Student: The target is a cyanobacterial spermine/spermidine acetyltransferase, with this sequence: MTLKIRPALANDIPLIDAYIRKKSEFDRAVGAYQGVLGVTPDKLQQTLFGAVPFAYVLFSELNDSPVGFALYGFRYSSFAGQPSIWLDDLYIDEMQRSQGAGAALMHHLAQIAQEYNCTHLAWTADARNIRGLQFYDRISATVTEQRGTRCFLSWAPKVGDRAKSHN

The starting design is a 76-residue minibinder: SLIEFLLSLVDRLPGDFRLILEFRDGTTETFNVTRTGDRIDAVFAVRNADGSLVLRIDFARREGEKTWASRTRRFN

A model of the two together, with the target as the first chain:
Amino acid sequence: MTLKIRPALANDIPLIDAYIRKKSEFDRAVGAYQGVLGVTPDKLQQTLFGAVPFAYVLFSELNDSPVGFALYGFRYSSFAGQPSIWLDDLYIDEMQRSQGAGAALMHHLAQIAQEYNCTHLAWTADARNIRGLQFYDRISATVTEQRGTRCFLSWAPKVGDRAKSHN
Amino acid sequence: SLIEFLLSLVDRLPGDFRLILEFRDGTTETFNVTRTGDRIDAVFAVRNADGSLVLRIDFARREGEKTWASRTRRFN
Repeated sequence: MTLKIRPALANDIPLIDAYIRKKSEFDRAVGAYQGVLGVTPDKLQQTLFGAVPFAYVLFSELNDSPVGFALYGFRYSSFAGQPSIWLDDLYIDEMQRSQGAGAALMHHLAQIAQEYNCTHLAWTADARNIRGLQFYDRISATVTEQRGTRCFLSWAPKVGDRAKSHN
Repeated sequence: SLIEFLLSLVDRLPGDFRLILEFRDGTTETFNVTRTGDRIDAVFAVRNADGSLVLRIDFARREGEKTWASRTRRFN
């Protein structure tokens, strides 16, 4: 089998839209989301693939078929003088879970965080998402705060240097 | 460490597998695992955006062993 993590391109917008919809349906079923989706392909074009991207998307692919995605952006701490990664969405197709796709996405995000000298990665998860929280515990992410059913997580993994810096 | 993470996948994923990590600058890291009998071979490679090889690390062990033998080759 081949597992690939790759950046999204503008022609992937239909797939990004489909995954955001799937994530919203998962969150609704858990009770974490009750709104109406405002996302559109035109908004994704403007906000992700415009002159100033506000977020980035990675896909996980298993044997050239998409099985999940991550949507992330950077936050800036003025007192640290450093960015952090905010992970807005992480979603793996239900039938494809436990194939390592989620771990590979998180690991690649950790590589990106190290490349940009980020302090950590952070996200939220609903306390009712038991499988998601167990996954985050296995990668040693820490719950830093809980507000009602919303858990706030922080993750500062140690990732070795990338080889492209070799002499 | 990244290498320790990749080696940990050998115990979690069945059979032969390939992991490809593509960065926005077009560089890639690949991790290829092959199994023959009880022998496990893994290859980590870093390539430039043009596909040229920068680094290769060969790993080997037998199933049930905890320690990997490794050999590193650099290309630049």

Where does it sit?

Tutor: Along the target's N-terminal strand and a neighbouring helix. All structures and binding effects here are model predictions, not experimental findings. Each mutant is compared with the parent sequence, the best design so far.

Student: Binder E29, in strand 2, hydrogen-bonds to target Q111 and forms a salt bridge with R162. Is E29S likely to make the binder stickier?

Tutor: Yes, it is predicted to be stickier. Serine rests against target A163 and hydrogen-bonds to its backbone, while binder F23 gains target I112 and K164. A shorter side chain may let the target's tail settle closer. E29S joins the parent sequence.

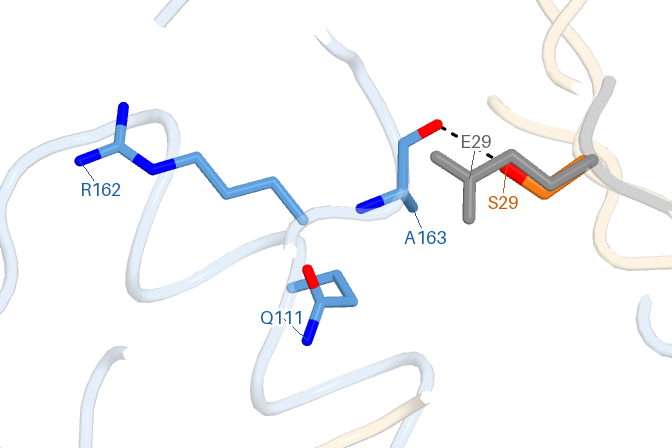
E29S with target Q111, R162 and A163, showing the old side chain in gray, the new in orange and target residues in blue. In every panel, a dashed line is a polar contact in that particular model; the description keeps to bonds found in a majority of the models.

Student: Binder E22, in strand 1, forms a salt bridge with target K4, touches R6 and P7, and makes backbone hydrogen bonds with I5 and H108. How does binding shift, if at all, with E22L?

Tutor: Sharply downward in the prediction, with no reliable bound arrangement. Leucine could still make the backbone bonds, so the lost charge pairing is a likely cause.

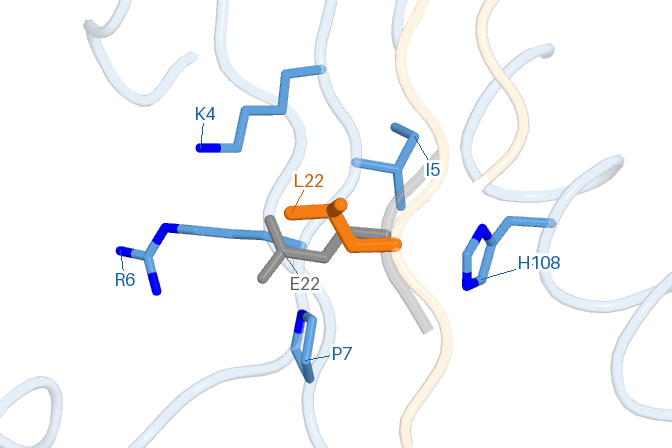
E22L with target K4, I5, R6, P7 and H108.

Student: Binder F44, in strand 3, lies against target A163. Which direction does binding move with F44I?

Tutor: Predicted binding stays about flat. Isoleucine makes no lasting target contact, suggesting that this one is dispensable. The parent sequence keeps F44.

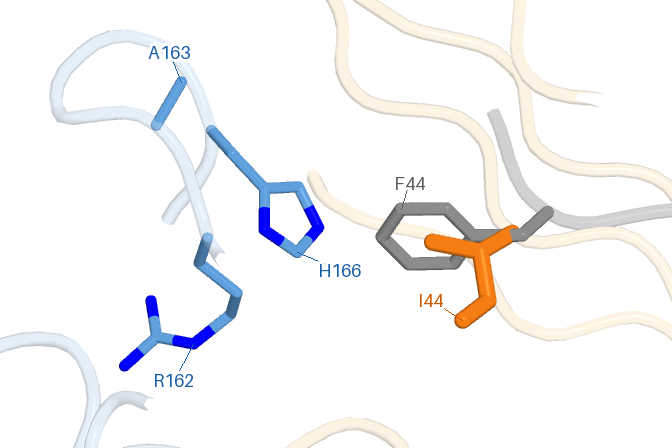
F44I with target R162, A163 and H166.

Student: Binder L19, in strand 1, nestles against target L3. Is L19K likely to make the binder stickier?

Tutor: No, it is predicted to be far less sticky, with no convincing placement on the target. Burying a charge against leucine is probably too costly.

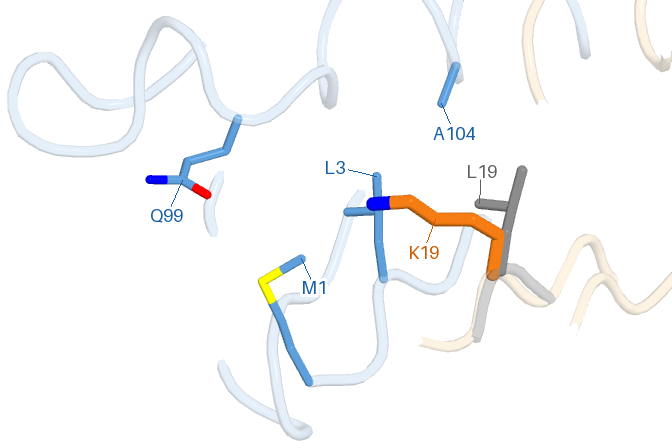
L19K with target M1, L3, Q99 and A104.

Student: Binder L2, in helix 1, touches target Q111 and A163. Does binding shift with L2Q?

Tutor: It shifts far downward in the model, leaving the complex uncertain. Polar glutamine presumably cannot replace leucine's nonpolar packing.

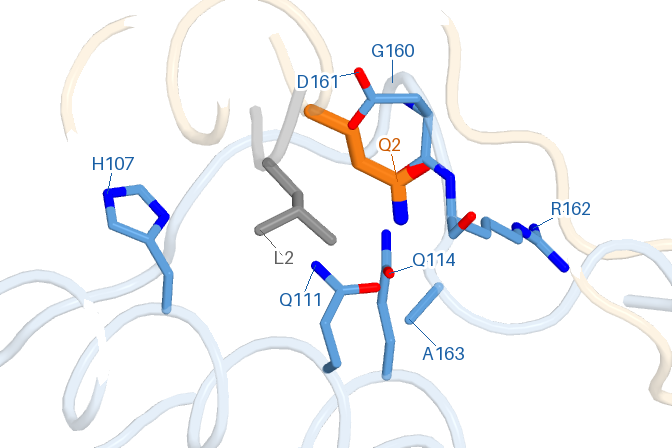
L2Q laid onto the earlier pose, with target residues including H107, Q111 and A163.

Student: Binder S1, at the chain's tip, hydrogen-bonds to target D161. Which way does binding move with S1D?

Tutor: Steeply downward, by prediction. The binder repositions, and aspartate only grazes target K158 and G160. Repulsion from target D161 plausibly replaces the hydrogen bond.

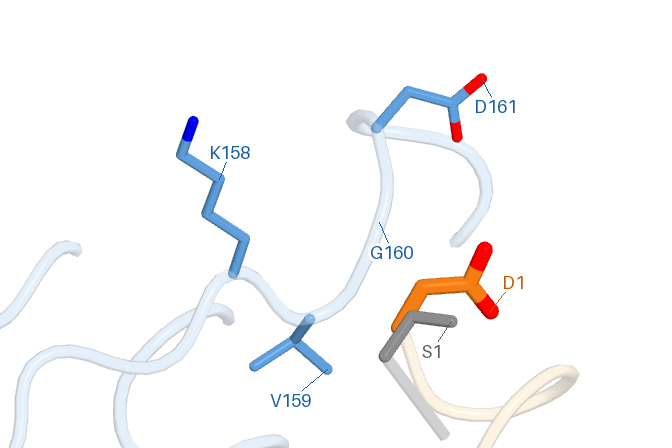
S1D with target K158, V159, G160 and D161.

Student: Binder V46, in strand 3, meets target A163 and K164. Would V46Q make the binder stickier?

Tutor: No, expect it to be much less sticky. Glutamine finds no steady partner, and binder L2 loses target Q111 and A163, although contacts appear near target Q99 and G100. Compact, nonpolar valine may help seat the target's tail.

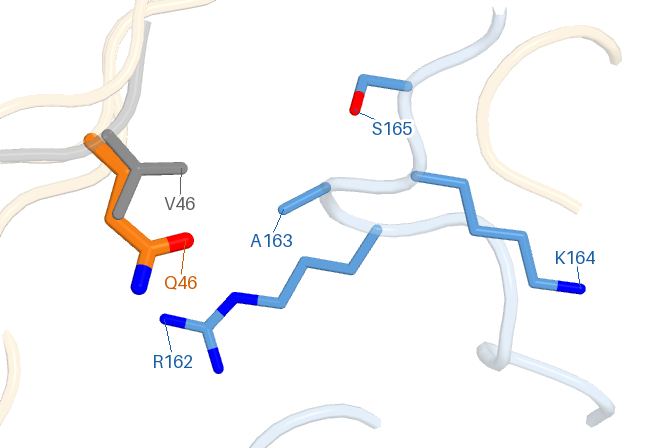
V46Q with target R162, A163, K164 and S165.

Student: Binder F23, in strand 1, contacts target H108, Q111, I112, A163 and K164. How does binding shift with F23K?

Tutor: The computed shift is far downward. Lysine forms a salt bridge with target E115, but the binder moves. That ion pair apparently cannot repay the loss of the ring's broad packing.

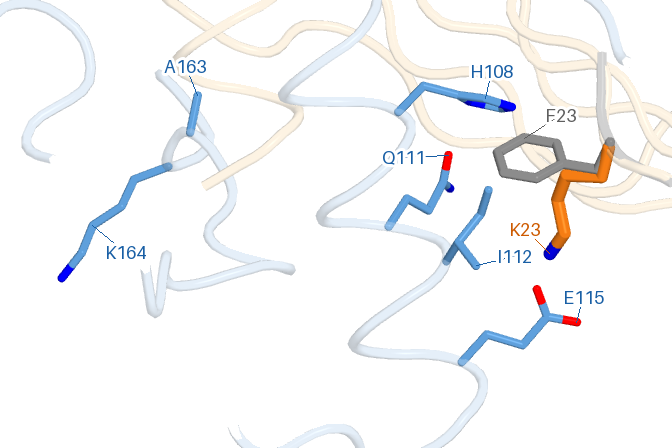
F23K with target H108, Q111, I112, E115, A163 and K164.

Student: Back to binder L19, against target L3. Which direction does binding move with L19W?

Tutor: Downward in the prediction, though less than with lysine. Tryptophan keeps target L3 and reaches A104, which binder F5 loses. It may crowd its neighbour, so size seems to matter alongside hydrophobicity.

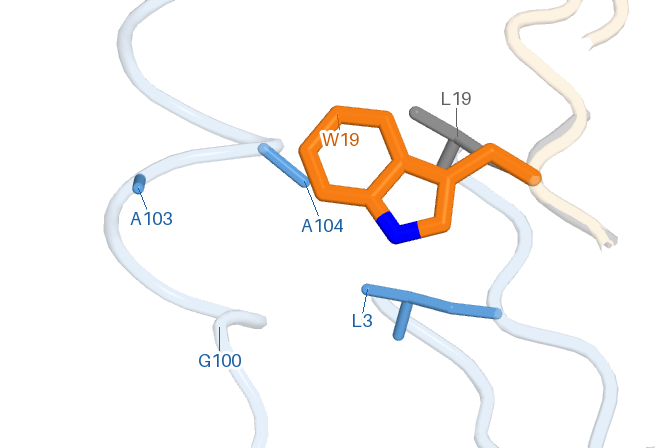
L19W with target L3, G100, A103 and A104.

Student: Binder E22 pairs with target K4 and touches R6 and P7. Is E22D likely to make the binder stickier?

Tutor: No, predicted binding is about unchanged. Aspartate gives up target P7 but retains the salt bridge and backbone bonds. Taken with E22L, this suggests that charge matters more than length. The parent sequence keeps E22.

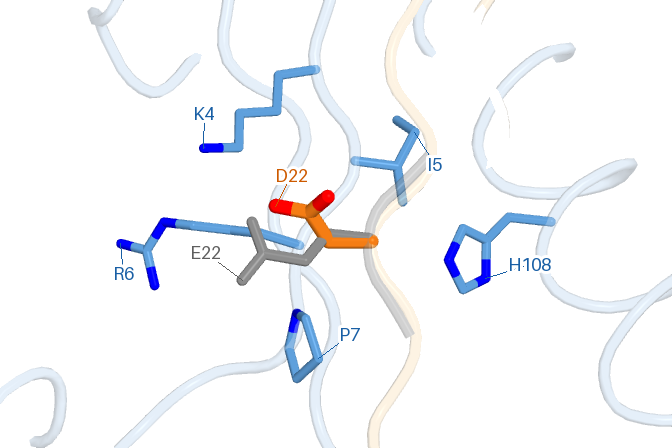
E22D with target K4, I5, R6, P7 and H108.

Student: Binder F17, in strand 1, leans on target M1. Can you tell me how binding shifts with F17T?

Tutor: Strongly downward, the model suggests. Threonine hardly reaches that methionine, and the binder sits differently. A large nonpolar surface probably secures this end of the strand.

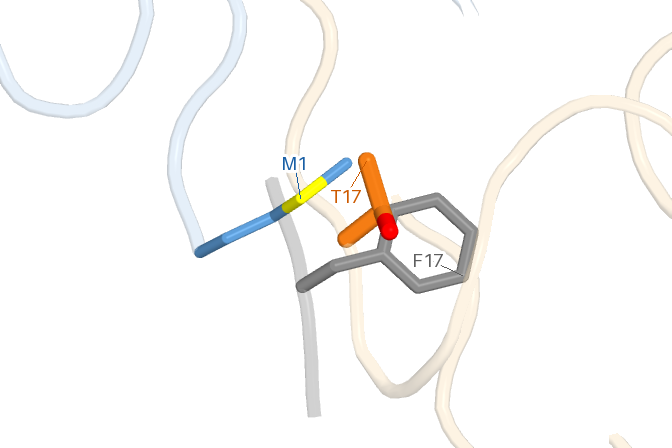
F17T with target M1.

Student: Binder R24, in a loop, lies against target P7 and Y56 and hydrogen-bonds to Y116. Where does binding go with R24D?

Tutor: Far downward in the prediction, with no dependable docking. Aspartate probably lacks the reach for those contacts, and the reversed charge may also hurt.

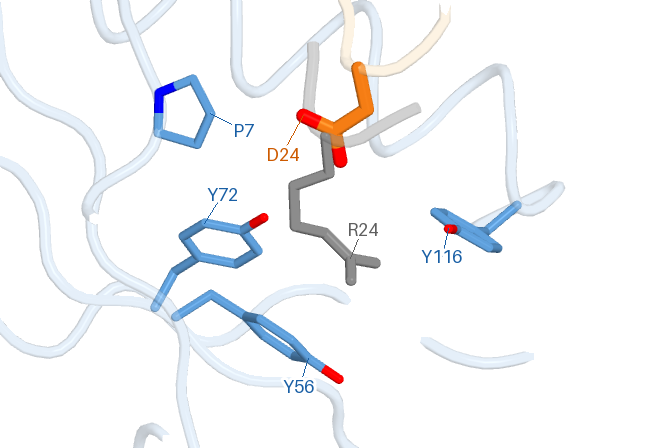
R24D with target P7, Y56, Y72 and Y116.

Student: Binder L55, in strand 4, just brushes target S165. Is L55V likely to make the binder stickier?

Tutor: No, it is modelled as far less sticky. Valine has no stable target contact, and binder L2, F23 and D25 lose contacts with target A163 or K164. The effect may be indirect, since leucine's own faint contact doesn't explain it.

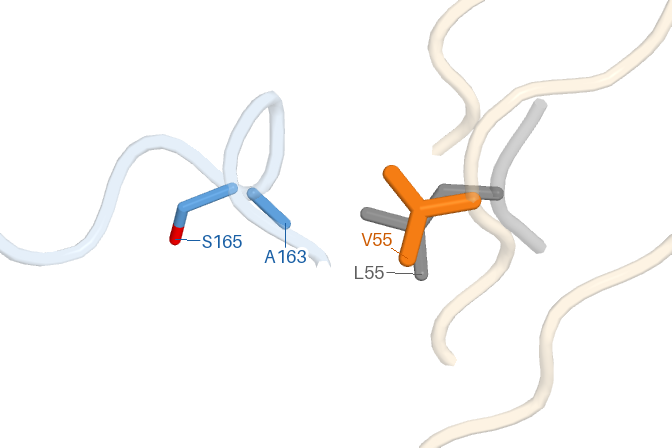
L55V with target A163 and S165.

Student: Binder F5, in helix 1, covers target A103, A104 and H107. How does binding shift, if at all, with F5T?

Tutor: Predicted binding drops sharply. Threonine holds no steady contact, and the binder changes position. The small alanines probably leave room that a ring fills and threonine cannot.

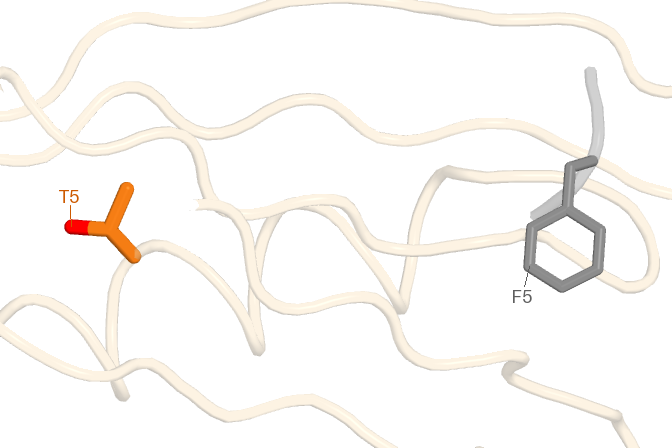
F5T with the old binder laid onto the new pose and no target residue close enough to draw.

Student: Binder A45, in strand 3, has no steady target contact. Which direction does binding move with A45E?

Tutor: Upward, according to the model. Glutamate makes no lasting contact either, and binder E22 loses target P7, so the contacts don't explain the gain. A45E joins E29S in the parent sequence.

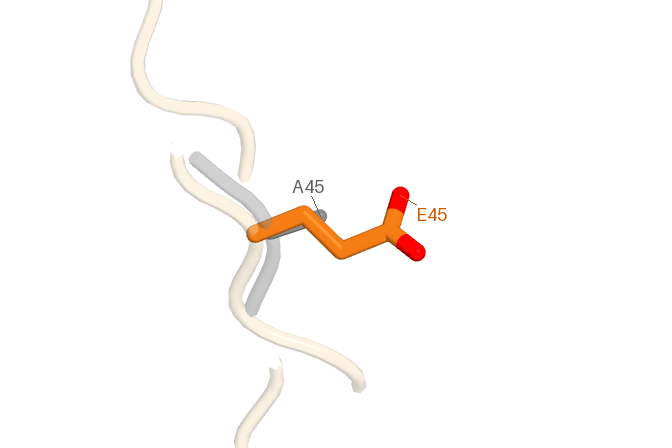
A45E with no target residue close enough to draw.

Student: Binder F23 now touches target H108, Q111 and I112. Would F23L make the binder stickier?

Tutor: No, it is predicted to be less sticky. Leucine retains target H108 and I112 but loses Q111. It fares better than lysine did against the earlier parent sequence, suggesting that nonpolar packing helps and the broader ring supplies more of it.

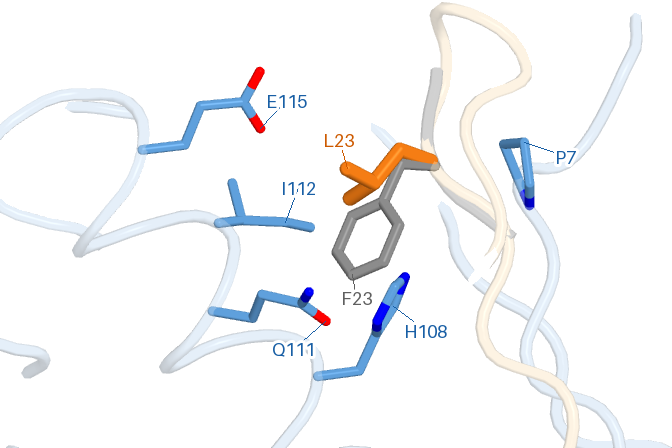
F23L with target P7, H108, Q111, I112 and E115.

Student: Which design comes out best overall?

Tutor: E29S/A45E, which ranks far above the start and has a confidently predicted interface. Its sequence is: SLIEFLLSLVDRLPGDFRLILEFRDGTTSTFNVTRTGDRIDAVFEVRNADGSLVLRIDFARREGEKTWASRTRRFN

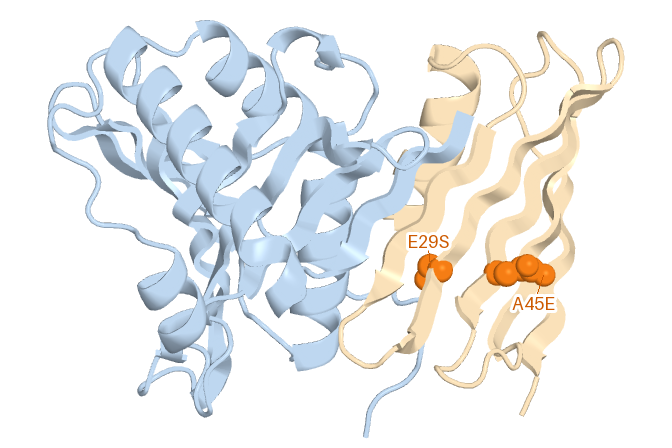
The final complex, with the target pale blue, the binder pale orange and the E29S/A45E side chains as orange spheres.

Student: So what does this target want from a binder?

Tutor: The predictions favor a strand whose backbone, at binder R18, I20 and E22, pairs with target M1, L3 and I5. Around it they favor fitted nonpolar side chains: binder F17 on target M1, a medium-sized L19 on target L3, and binder L2, F5 and F23 against the target helix. They also favor an acid at binder position 22 for target K4, and a long R24 reaching target P7 and Y56.

Near the target's tail, the preference is for small, neutral binder S1 and S29, with V46 and L55 retained. Binder E45 helps for unclear reasons, and position 44 tolerates isoleucine. The predictions argue against putting polar or charged groups into the nonpolar contacts, shrinking the rings at binder positions 5, 17 and 23, overfilling position 19, or placing an acid beside target D161.